# Designing a minibinder against a Dictyosteliales thioredoxin domain-containing protein

This site on a thioredoxin domain-containing protein from Dictyosteliales poses a problem of mixed chemistry. Its helices present carboxylates and amides, while nearby loops and strands offer hydrophobic side chains and exposed backbone. A binder must cover the nonpolar patches while supplying partners for the polar groups it removes from water.

Target sequence: MGLVKKIIVTSPTEFSSAIKEATSLSKVVFVSFISSLDKATCSLWCRDCQISEPVVNEAVEKSNKDIYLVECQIEREGYKGNPDHPYRTDPNIKLTAIPTLFVWTKEQNRLVEEDCADLEKVNKLIDGAF

Starting binder sequence: GLSDEELERFVEEILEEFREKLERFRSIDASDVIAFLRERGLGARDIFRVIKRFNEKSKKDYRLRQSRELQELYREAQ

Predicted structure:
């Protein structure tokens, strides 16, 4: 019940193995894309991610479902202004903004940007995956 | 200011104090860490230095969760 496992992905090259690991443990896997921590400020470099994080954490930790989460952290360098970023070009991801949260293999029901800071919407996404 | 050895000791104390949350959530609230260190007498600059060292050591294993207190600490430590 609640967050059972979080796999942190720090590079797009690690995504496939992380998804394989998570899906080997659960039929339902959540994927989030957030900014990495800024080394100077120790805060997520994306303001929208700073706002959504406590909302997503609350929803995941208080859920009565068993949550398996793959958290993909995106470095600002190499992402900002780069349409060729691997997460943007991957046909199974097609990332358009951060934060983004969806159920793996049900990517059409994703939450993007300010929607990730809406507790009701995050709870509905979680409950709808089961 | 804190020596490198003292920084490492405080990081280890954080890991021990918050062991259960770190094992379960792979994260801890920055506000809890800040409060913990203030109770030990640290000022804002030293607290921020300990937090930076904590983040450097944690890599993929753990991270601090966002909080307004962390942003305020950063400003205070400047």
């Amino acid at each position: 019940m609640g967050l059972v496992k979080k796999i942190i992905v720090t590079s797009p090259t690690e995504f496939s193995s992380a998804i394989k690991e998570a899906t080997s443990l659960s039929k339902v896997v959540f994927v989030s894309f957030i900014s990495s921590l800024d080394k100077a400020t120790c805060s997520l470099w994306c303001r929208d991610c700073q706002i959504s994080e406590p909302v997503v954490n609350e929803a995941v930790e208080k859920s009565n479902k068993d949550i398996y989460l793959v958290e993909c952290q995106i470095e600002r360098e190499g992402y900002k202004g780069n349409p060729d970023h691997p997460y943007r070009t991957d046909p199974n991801i097609k990332l358009t903004a951060i934060p983004t949260l969806f159920v793996w293999t049900k990517e059409q029901n994703r939450l993007v940007e300010e929607d990730c800071a809406d507790l009701e919407k995050v709870n509905k996404l979680i409950d709808g995956a089961f | 200011g804190l020596s490198d050895e003292e920084l490492e000791r405080f990081v280890e104390e954080i890991l021990e104090e918050f062991r259960e949350k770190l094992e379960r959530f792979r994260s801890i609230d920055a506000s809890d860490v800040i409060a913990f260190l203030r109770e030990r007498g640290l000022g804002a600059r030293d607290i921020f230095r300990v937090i930076k060292r904590f983040n450097e050591k944690s890599k993929k294993d753990y991270r601090l969760r966002q909080s307004r207190e962390l942003q305020e600490l950063y400003r205070e430590a400047q």

All structures and binding effects here were computed, not measured, and may be mistaken. Residues belong to the binder unless identified as the target's, and each candidate was compared with the best design so far, called the reference.

## 1. Positions 25, 51 and 63

Changing Phe25 to Tyr, Ile51 to Val and Arg63 to Phe was predicted to diminish binding greatly. Originally, Phe25 lay against target Glu61, Ile51 met target Cys42, and Arg63, in a loop, formed salt bridges with target Glu53 and Glu71. Phenylalanine cannot pair with carboxylates, a plausible cost, but the candidate could not be placed reliably and no change was isolated.

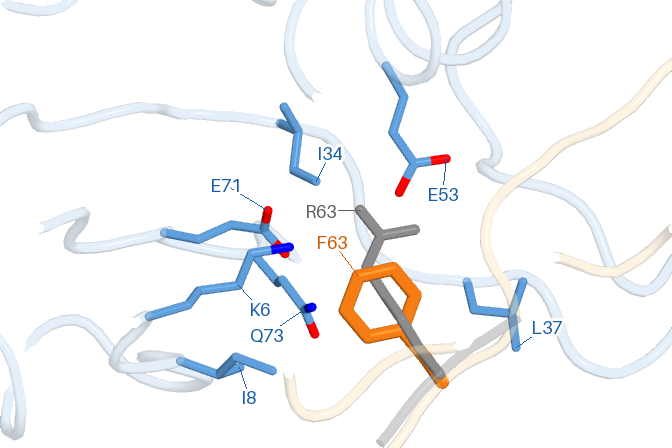
Arg63 to Phe near target Lys6, Glu53 and Glu71, with the old side chain gray, the new one orange and target residues blue. Dashes in these pictures mark polar contacts in a single prediction; the text follows the consensus of the predictions, so the two can differ.

## 2. Positions 24, 65 and 71

A candidate with Arg24 to Ala, Arg65 to Leu and Gln71 to Leu was predicted to bind worse. The nonpolar replacements gave up, respectively, a hydrogen bond to the target Met1 backbone, a salt bridge to target Glu61 and a hydrogen bond to target Gln50. Leu65 still lay against target Glu53 and Asn57, which apparently did not compensate.

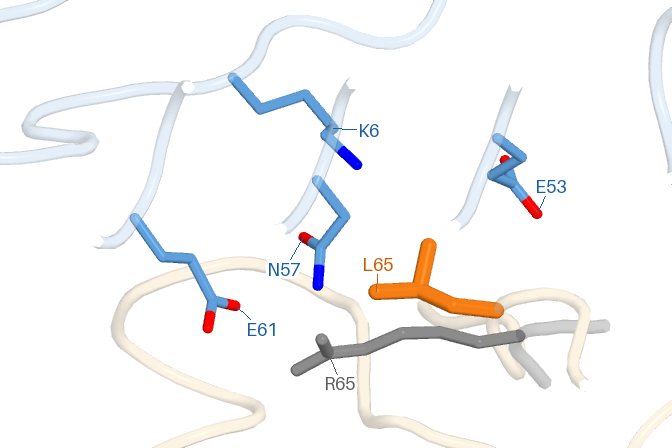
Arg65 to Leu beside target Glu53, Asn57 and Glu61.

## 3. Positions 28, 52 and 74

Together, Ile28 to Val, Lys52 to Gln and Tyr74 to His were predicted to boost binding. In helix 3, Gln52 kept the lysine's contact with target Cys42 and added a hydrogen bond to the target Lys39 backbone. A neutral amide suits exposed backbone and may have helped, though its contribution was not isolated. His74 met target Thr41 as tyrosine had, and position 28 still had no lasting contact. This candidate became the reference.

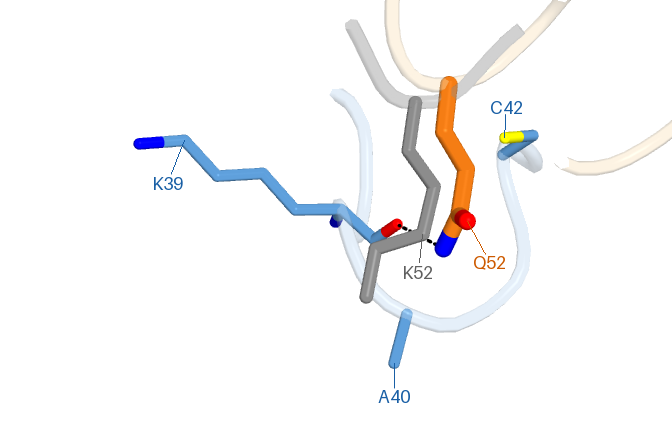
Lys52 to Gln beside target Lys39, Ala40 and Cys42.

## 4. Positions 24 and 74

Combining Arg24 to Ser with His74 to Tyr gave a candidate that underperformed in silico. Position 24 only grazed the target before and after, and either ring at 74 rested on target Thr41. Elsewhere, Asn55 lost contact with target Leu37 and Gln66 with target Gln50, suggesting a shift in how the binder sat.

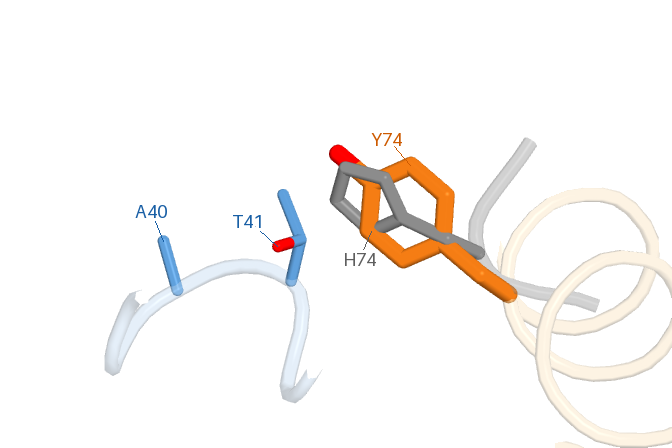
His74 to Tyr beside target Ala40 and Thr41.

## 5. Positions 27, 60 and 65

With Ser27 to Leu, Lys60 to Glu and Arg65 to Gln, the design was expected to be a much weaker binder. These loop changes removed the salt bridges from Lys60 to target Glu14 and from Arg65 to target Glu61, and Gln52 lost its bond to the target backbone. The losses seemingly outweighed new interactions, including a Gln65 hydrogen bond to target Asn57 and a Lys21 salt bridge to target Glu61.

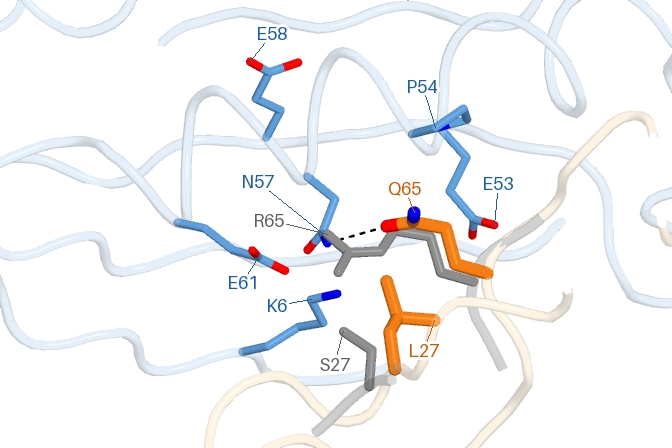
Arg65 to Gln and Ser27 to Leu near target Pro54, Asn57 and Glu61.

## 6. Positions 60 and 61

Changing Lys60 to Gly and Asp61 to Arg was predicted to stabilize the complex. Lys60 had rested on target Thr10 and paired with target Glu14, whereas both new residues only brushed the surface around target Ile8. Elsewhere, Phe25 gained contact with target Leu3 and Arg26 with target Ile8, although some other contacts lapsed. Glycine's flexibility or the altered charges may have let the binder settle differently. Both changes were carried forward.

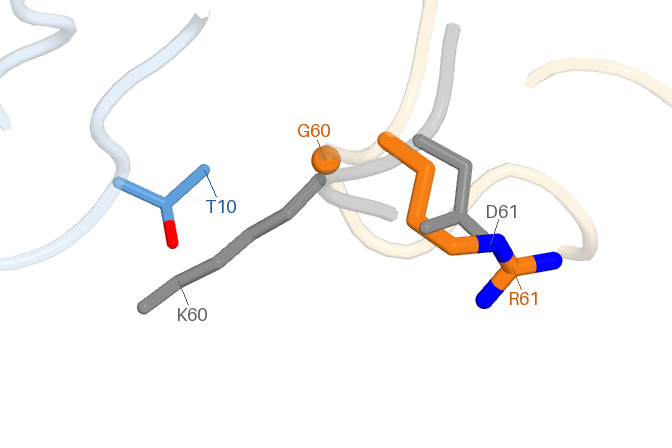
Lys60 to Gly and Asp61 to Arg near target Thr10, with the old binder superimposed on the new pose.

## 7. Position 16

Glu16 to Arg left predicted binding about the same. Neither side chain at this helix 1 position engaged the target consistently, which probably explains why a charge reversal was tolerated. The change was not kept.

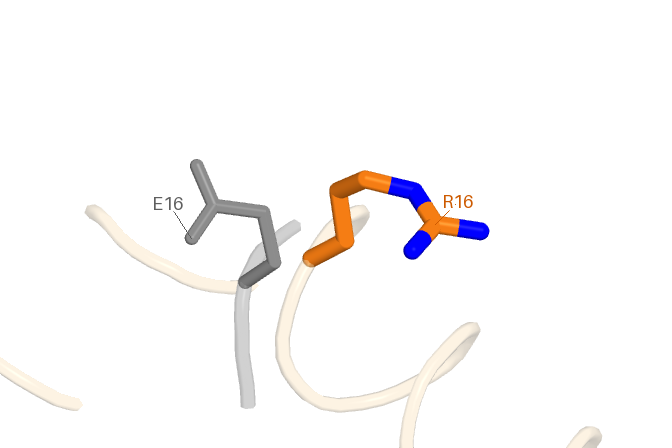
Glu16 to Arg, with no target residue near enough to show.

## 8. Positions 52 and 65

The candidate carrying Gln52 to Arg and Arg65 to Ile roughly matched the reference in silico. Arg52 hydrogen-bonded to the target backbone at Ala40 instead of Lys39. Ile65 exchanged the salt bridge to target Glu61 for packing across target Glu53, Pro54 and Asn57. That bridge thus appeared replaceable in this combination, but neither change was retained.

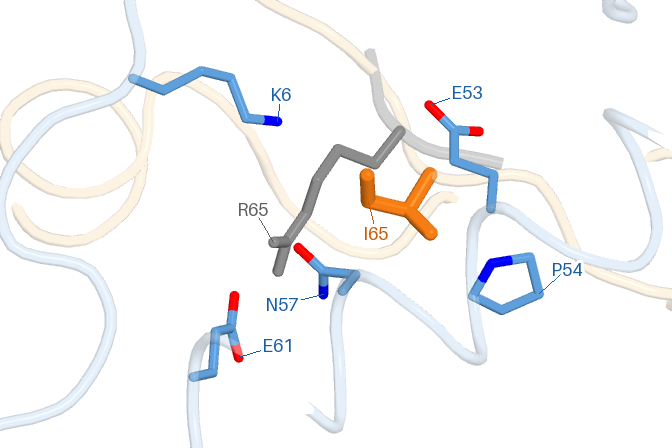
Arg65 to Ile beside target Glu53, Pro54, Asn57 and Glu61.

## 9. Positions 48 and 65

Phe48 to Leu with Arg65 to Lys was predicted to destabilize the complex severely. In the reference, Phe48 of helix 3 covered target Thr41 and Cys42, while Arg65 reached target Asn57 and Glu61. No dependable arrangement emerged for the candidate. Lysine preserves the charge, so the lost aromatic surface is a reasonable suspect, though either change could have been responsible.

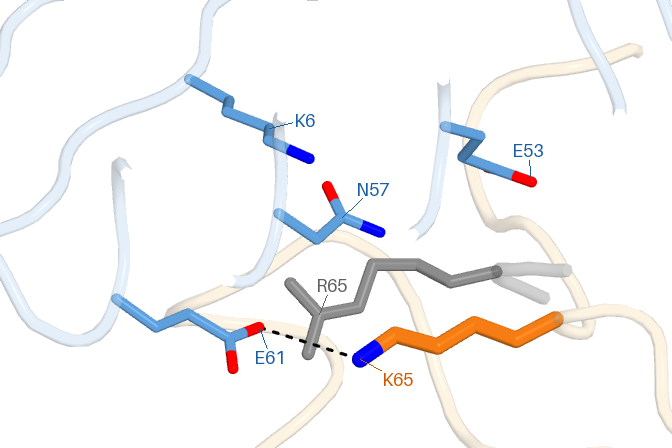
Arg65 to Lys near target Glu53, Asn57 and Glu61.

## 10. Positions 70 and 74

After changing Leu70 to Tyr and His74 to Tyr, the design was predicted to bind far worse. These helix 4 residues had rested on target Cys42 and Thr41, respectively. Larger rings may have crowded that target loop, but the modelled complex was too uncertain to show it.

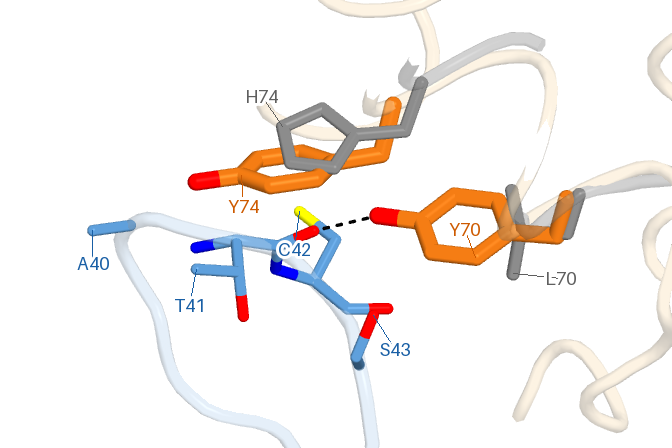
Leu70 to Tyr and His74 to Tyr near target Thr41, Cys42 and Ser43.

## 11. Position 68

Arg68 to Pro was predicted to boost binding greatly. Neither residue held a contact with the target, so the effect was presumably indirect: proline restricts the backbone and may have organized the beginning of helix 4. The Gly60 backbone gained a hydrogen bond to target Gln73, Phe25 regained target Glu61 and Asn55 regained target Leu37, while Arg65 left target Asn57. This candidate became the reference.

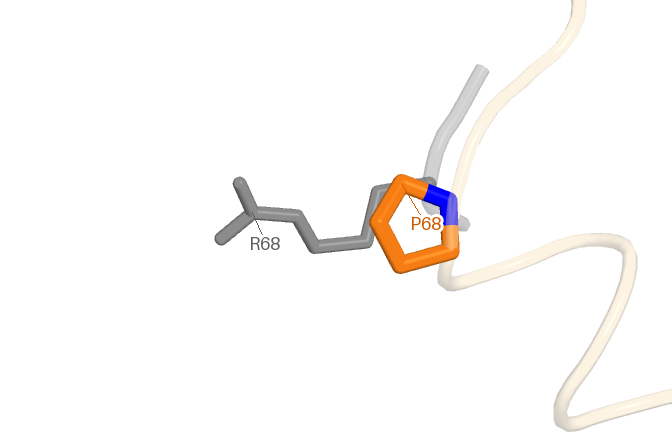
Arg68 to Pro, with no target residue within drawing range.

## 12. Positions 24 and 26

The pairing of Arg24 to Ile and Arg26 to Val underperformed badly in silico. Position 24 remained at the fringe of the interface, and Val26 met target Lys6 and Ile8 as arginine had. The contacts did not explain the decline, although removing positive charge may have mattered.

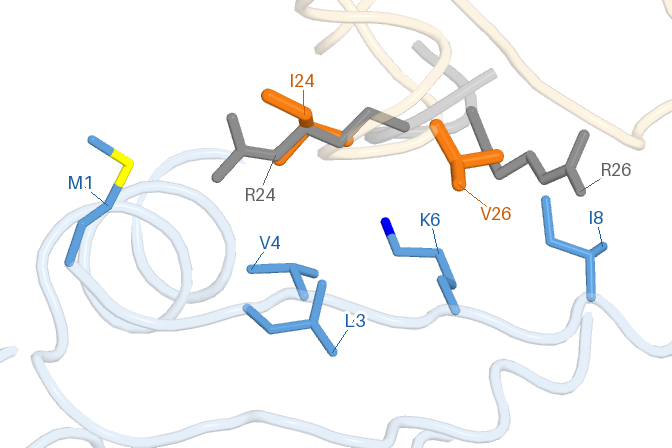
Arg26 to Val and Arg24 to Ile near target Val4, Lys6 and Ile8.

## 13. Positions 63 and 66

Changing Arg63 to Asn and Gln66 to Leu was expected to yield a far weaker binder. Arg63 had paired with target Glu53 and Glu71, while Gln66 nestled among target Ser43, Leu44, Gln50 and Glu53 and hydrogen-bonded to the target Leu44 backbone. Asparagine lacks arginine's reach and charge, and leucine's side chain cannot hydrogen-bond. Either loss could explain why the candidate found no well-defined placement.

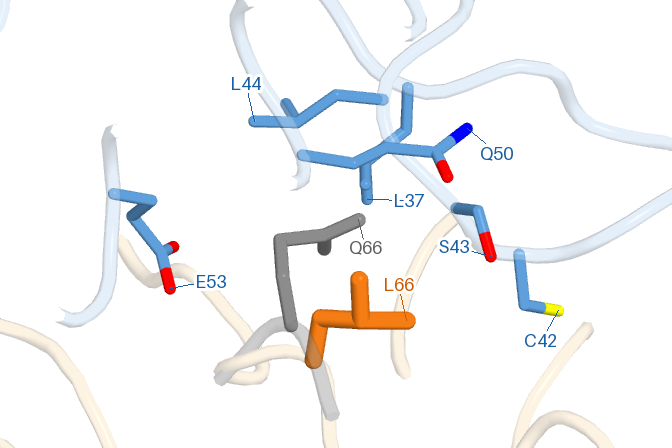
Gln66 to Leu near target Ser43, Leu44, Gln50 and Glu53, with the candidate superimposed on the earlier design's pose.

## 14. Positions 65 and 70

Arg65 to Ala together with Leu70 to Ile was predicted to diminish binding. Ile70 preserved the contact with target Cys42, but Ala65 lost the salt bridge to target Glu61 and, unlike the earlier Ile65, offered little packing in exchange. That may have contributed, as may the loss of the Gly60 bond to target Gln73.

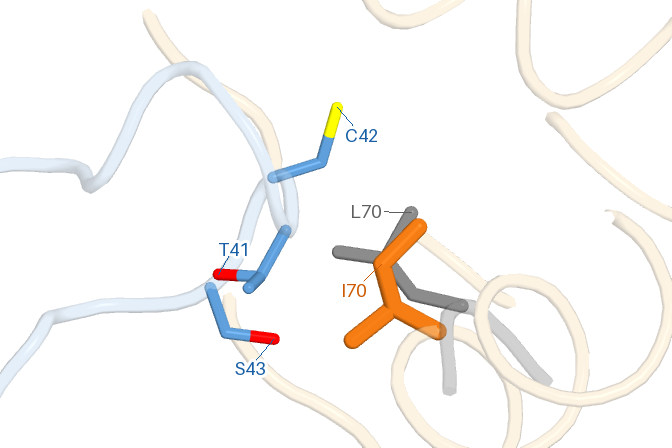
Leu70 to Ile beside target Thr41, Cys42 and Ser43.

## 15. Positions 52 and 61

A candidate with Gln52 to His and Arg61 to Tyr was predicted to bind much worse. His52 reproduced glutamine's contacts, and Tyr61 lost only a glancing approach to target Ile8. The cost may have arisen elsewhere, since backbone hydrogen bonds from Phe25 to target Lys6 and from Gly60 to target Gln73 disappeared.

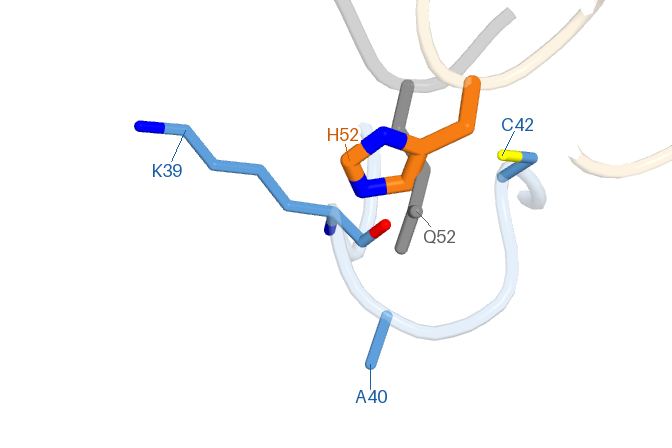
Gln52 to His beside target Lys39, Ala40 and Cys42.

## 16. Position 25

Phe25 to Arg was predicted to destabilize the complex. In helix 1, Phe25 had leaned on target Glu61 and bonded through its backbone to target Lys6. Arginine merely skimmed both and formed no salt bridge, while Arg26 lost contact with target Ile8. The ring probably seated this segment better than a flexible, charged chain.

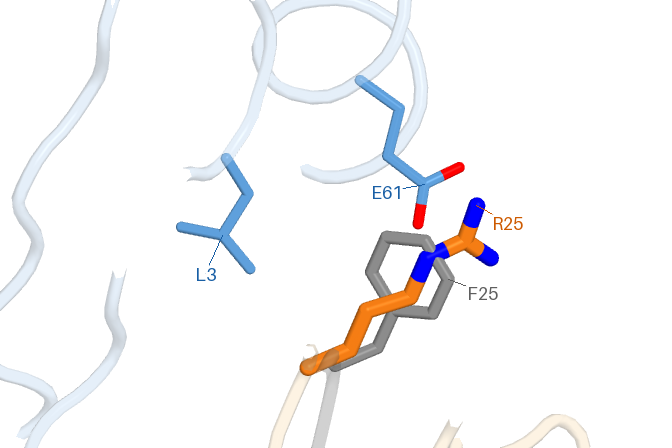
Phe25 to Arg near target Leu3 and Glu61.

## 17. Position 24

Arg24 to Asn was expected to make a weaker binder. Faint contacts with target Met1 and Leu3 gave way to faint ones with target Val4, Lys5 and Lys6, and Gln71 lost its hydrogen bond to target Gln50. The local contacts explained little, but every candidate lacking Arg24 had fared worse, suggesting a role for its charge or length.

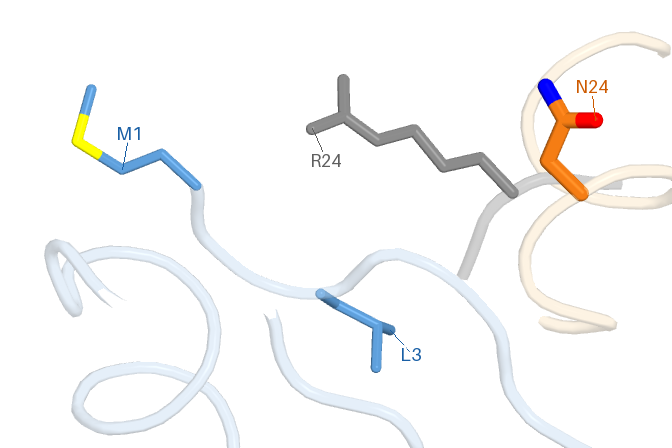
Arg24 to Asn near target Met1 and Leu3.

## 18. Position 65

Arg65 to His underperformed in silico. Histidine packed against and hydrogen-bonded to target Glu53 and Asn57, but the salt bridge to target Glu61 was gone. For this shorter, mostly neutral side chain, the added contacts apparently did not repay the loss.

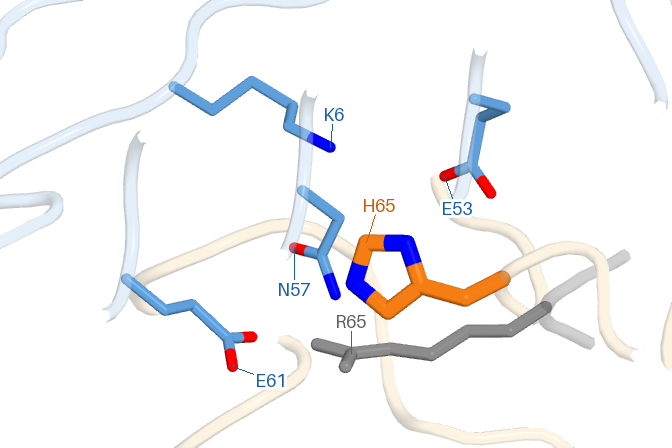
Arg65 to His beside target Glu53, Asn57 and Glu61.

## What the predictions favor

The best design overall was candidate 11, predicted to bind far better than the start. It carried Ile28 to Val, Lys52 to Gln, Lys60 to Gly, Asp61 to Arg, Arg68 to Pro and Tyr74 to His.

Final binder sequence: GLSDEELERFVEEILEEFREKLERFRSVDASDVIAFLRERGLGARDIFRVIQRFNEKSKGRYRLRQSPELQELHREAQ

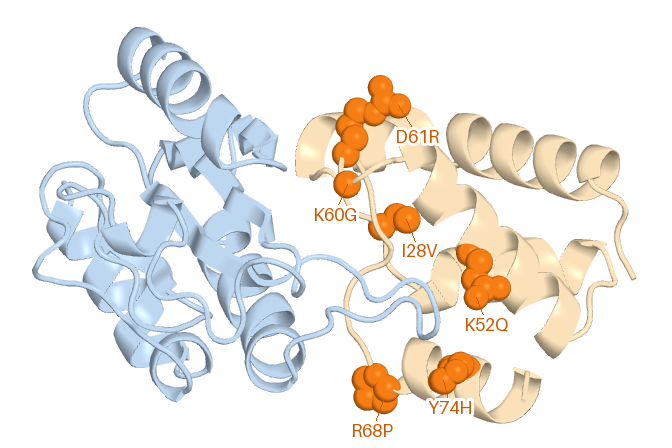
The final complex, with the target pale blue, the binder pale orange and side chains that differ from the start as orange spheres.

The predictions favor enclosing the target loop around Thr41 and Cys42 with aromatic Phe48, aliphatic Ile51 and Leu70, and the compact ring of His74, alongside a hydrogen-bond donor at 52. On the polar surface, they favor a long cation at 63 for target Glu53 and Glu71, and amides at 66 and 71 for the target's Leu44 backbone and Gln50. These preferences rest on modelled contacts and combined changes, so individual contributions remain uncertain.

Single changes support arginine at 24, phenylalanine at 25, proline at 68 and arginine at 65, although isoleucine at 65 was tolerated alongside Arg52. Gly60 and Arg61 are favored as a pair. The predictions argue against stripping polar partners without compensating packing, enlarging positions 70 and 74 together, or assuming that a residue with little target contact is free to change.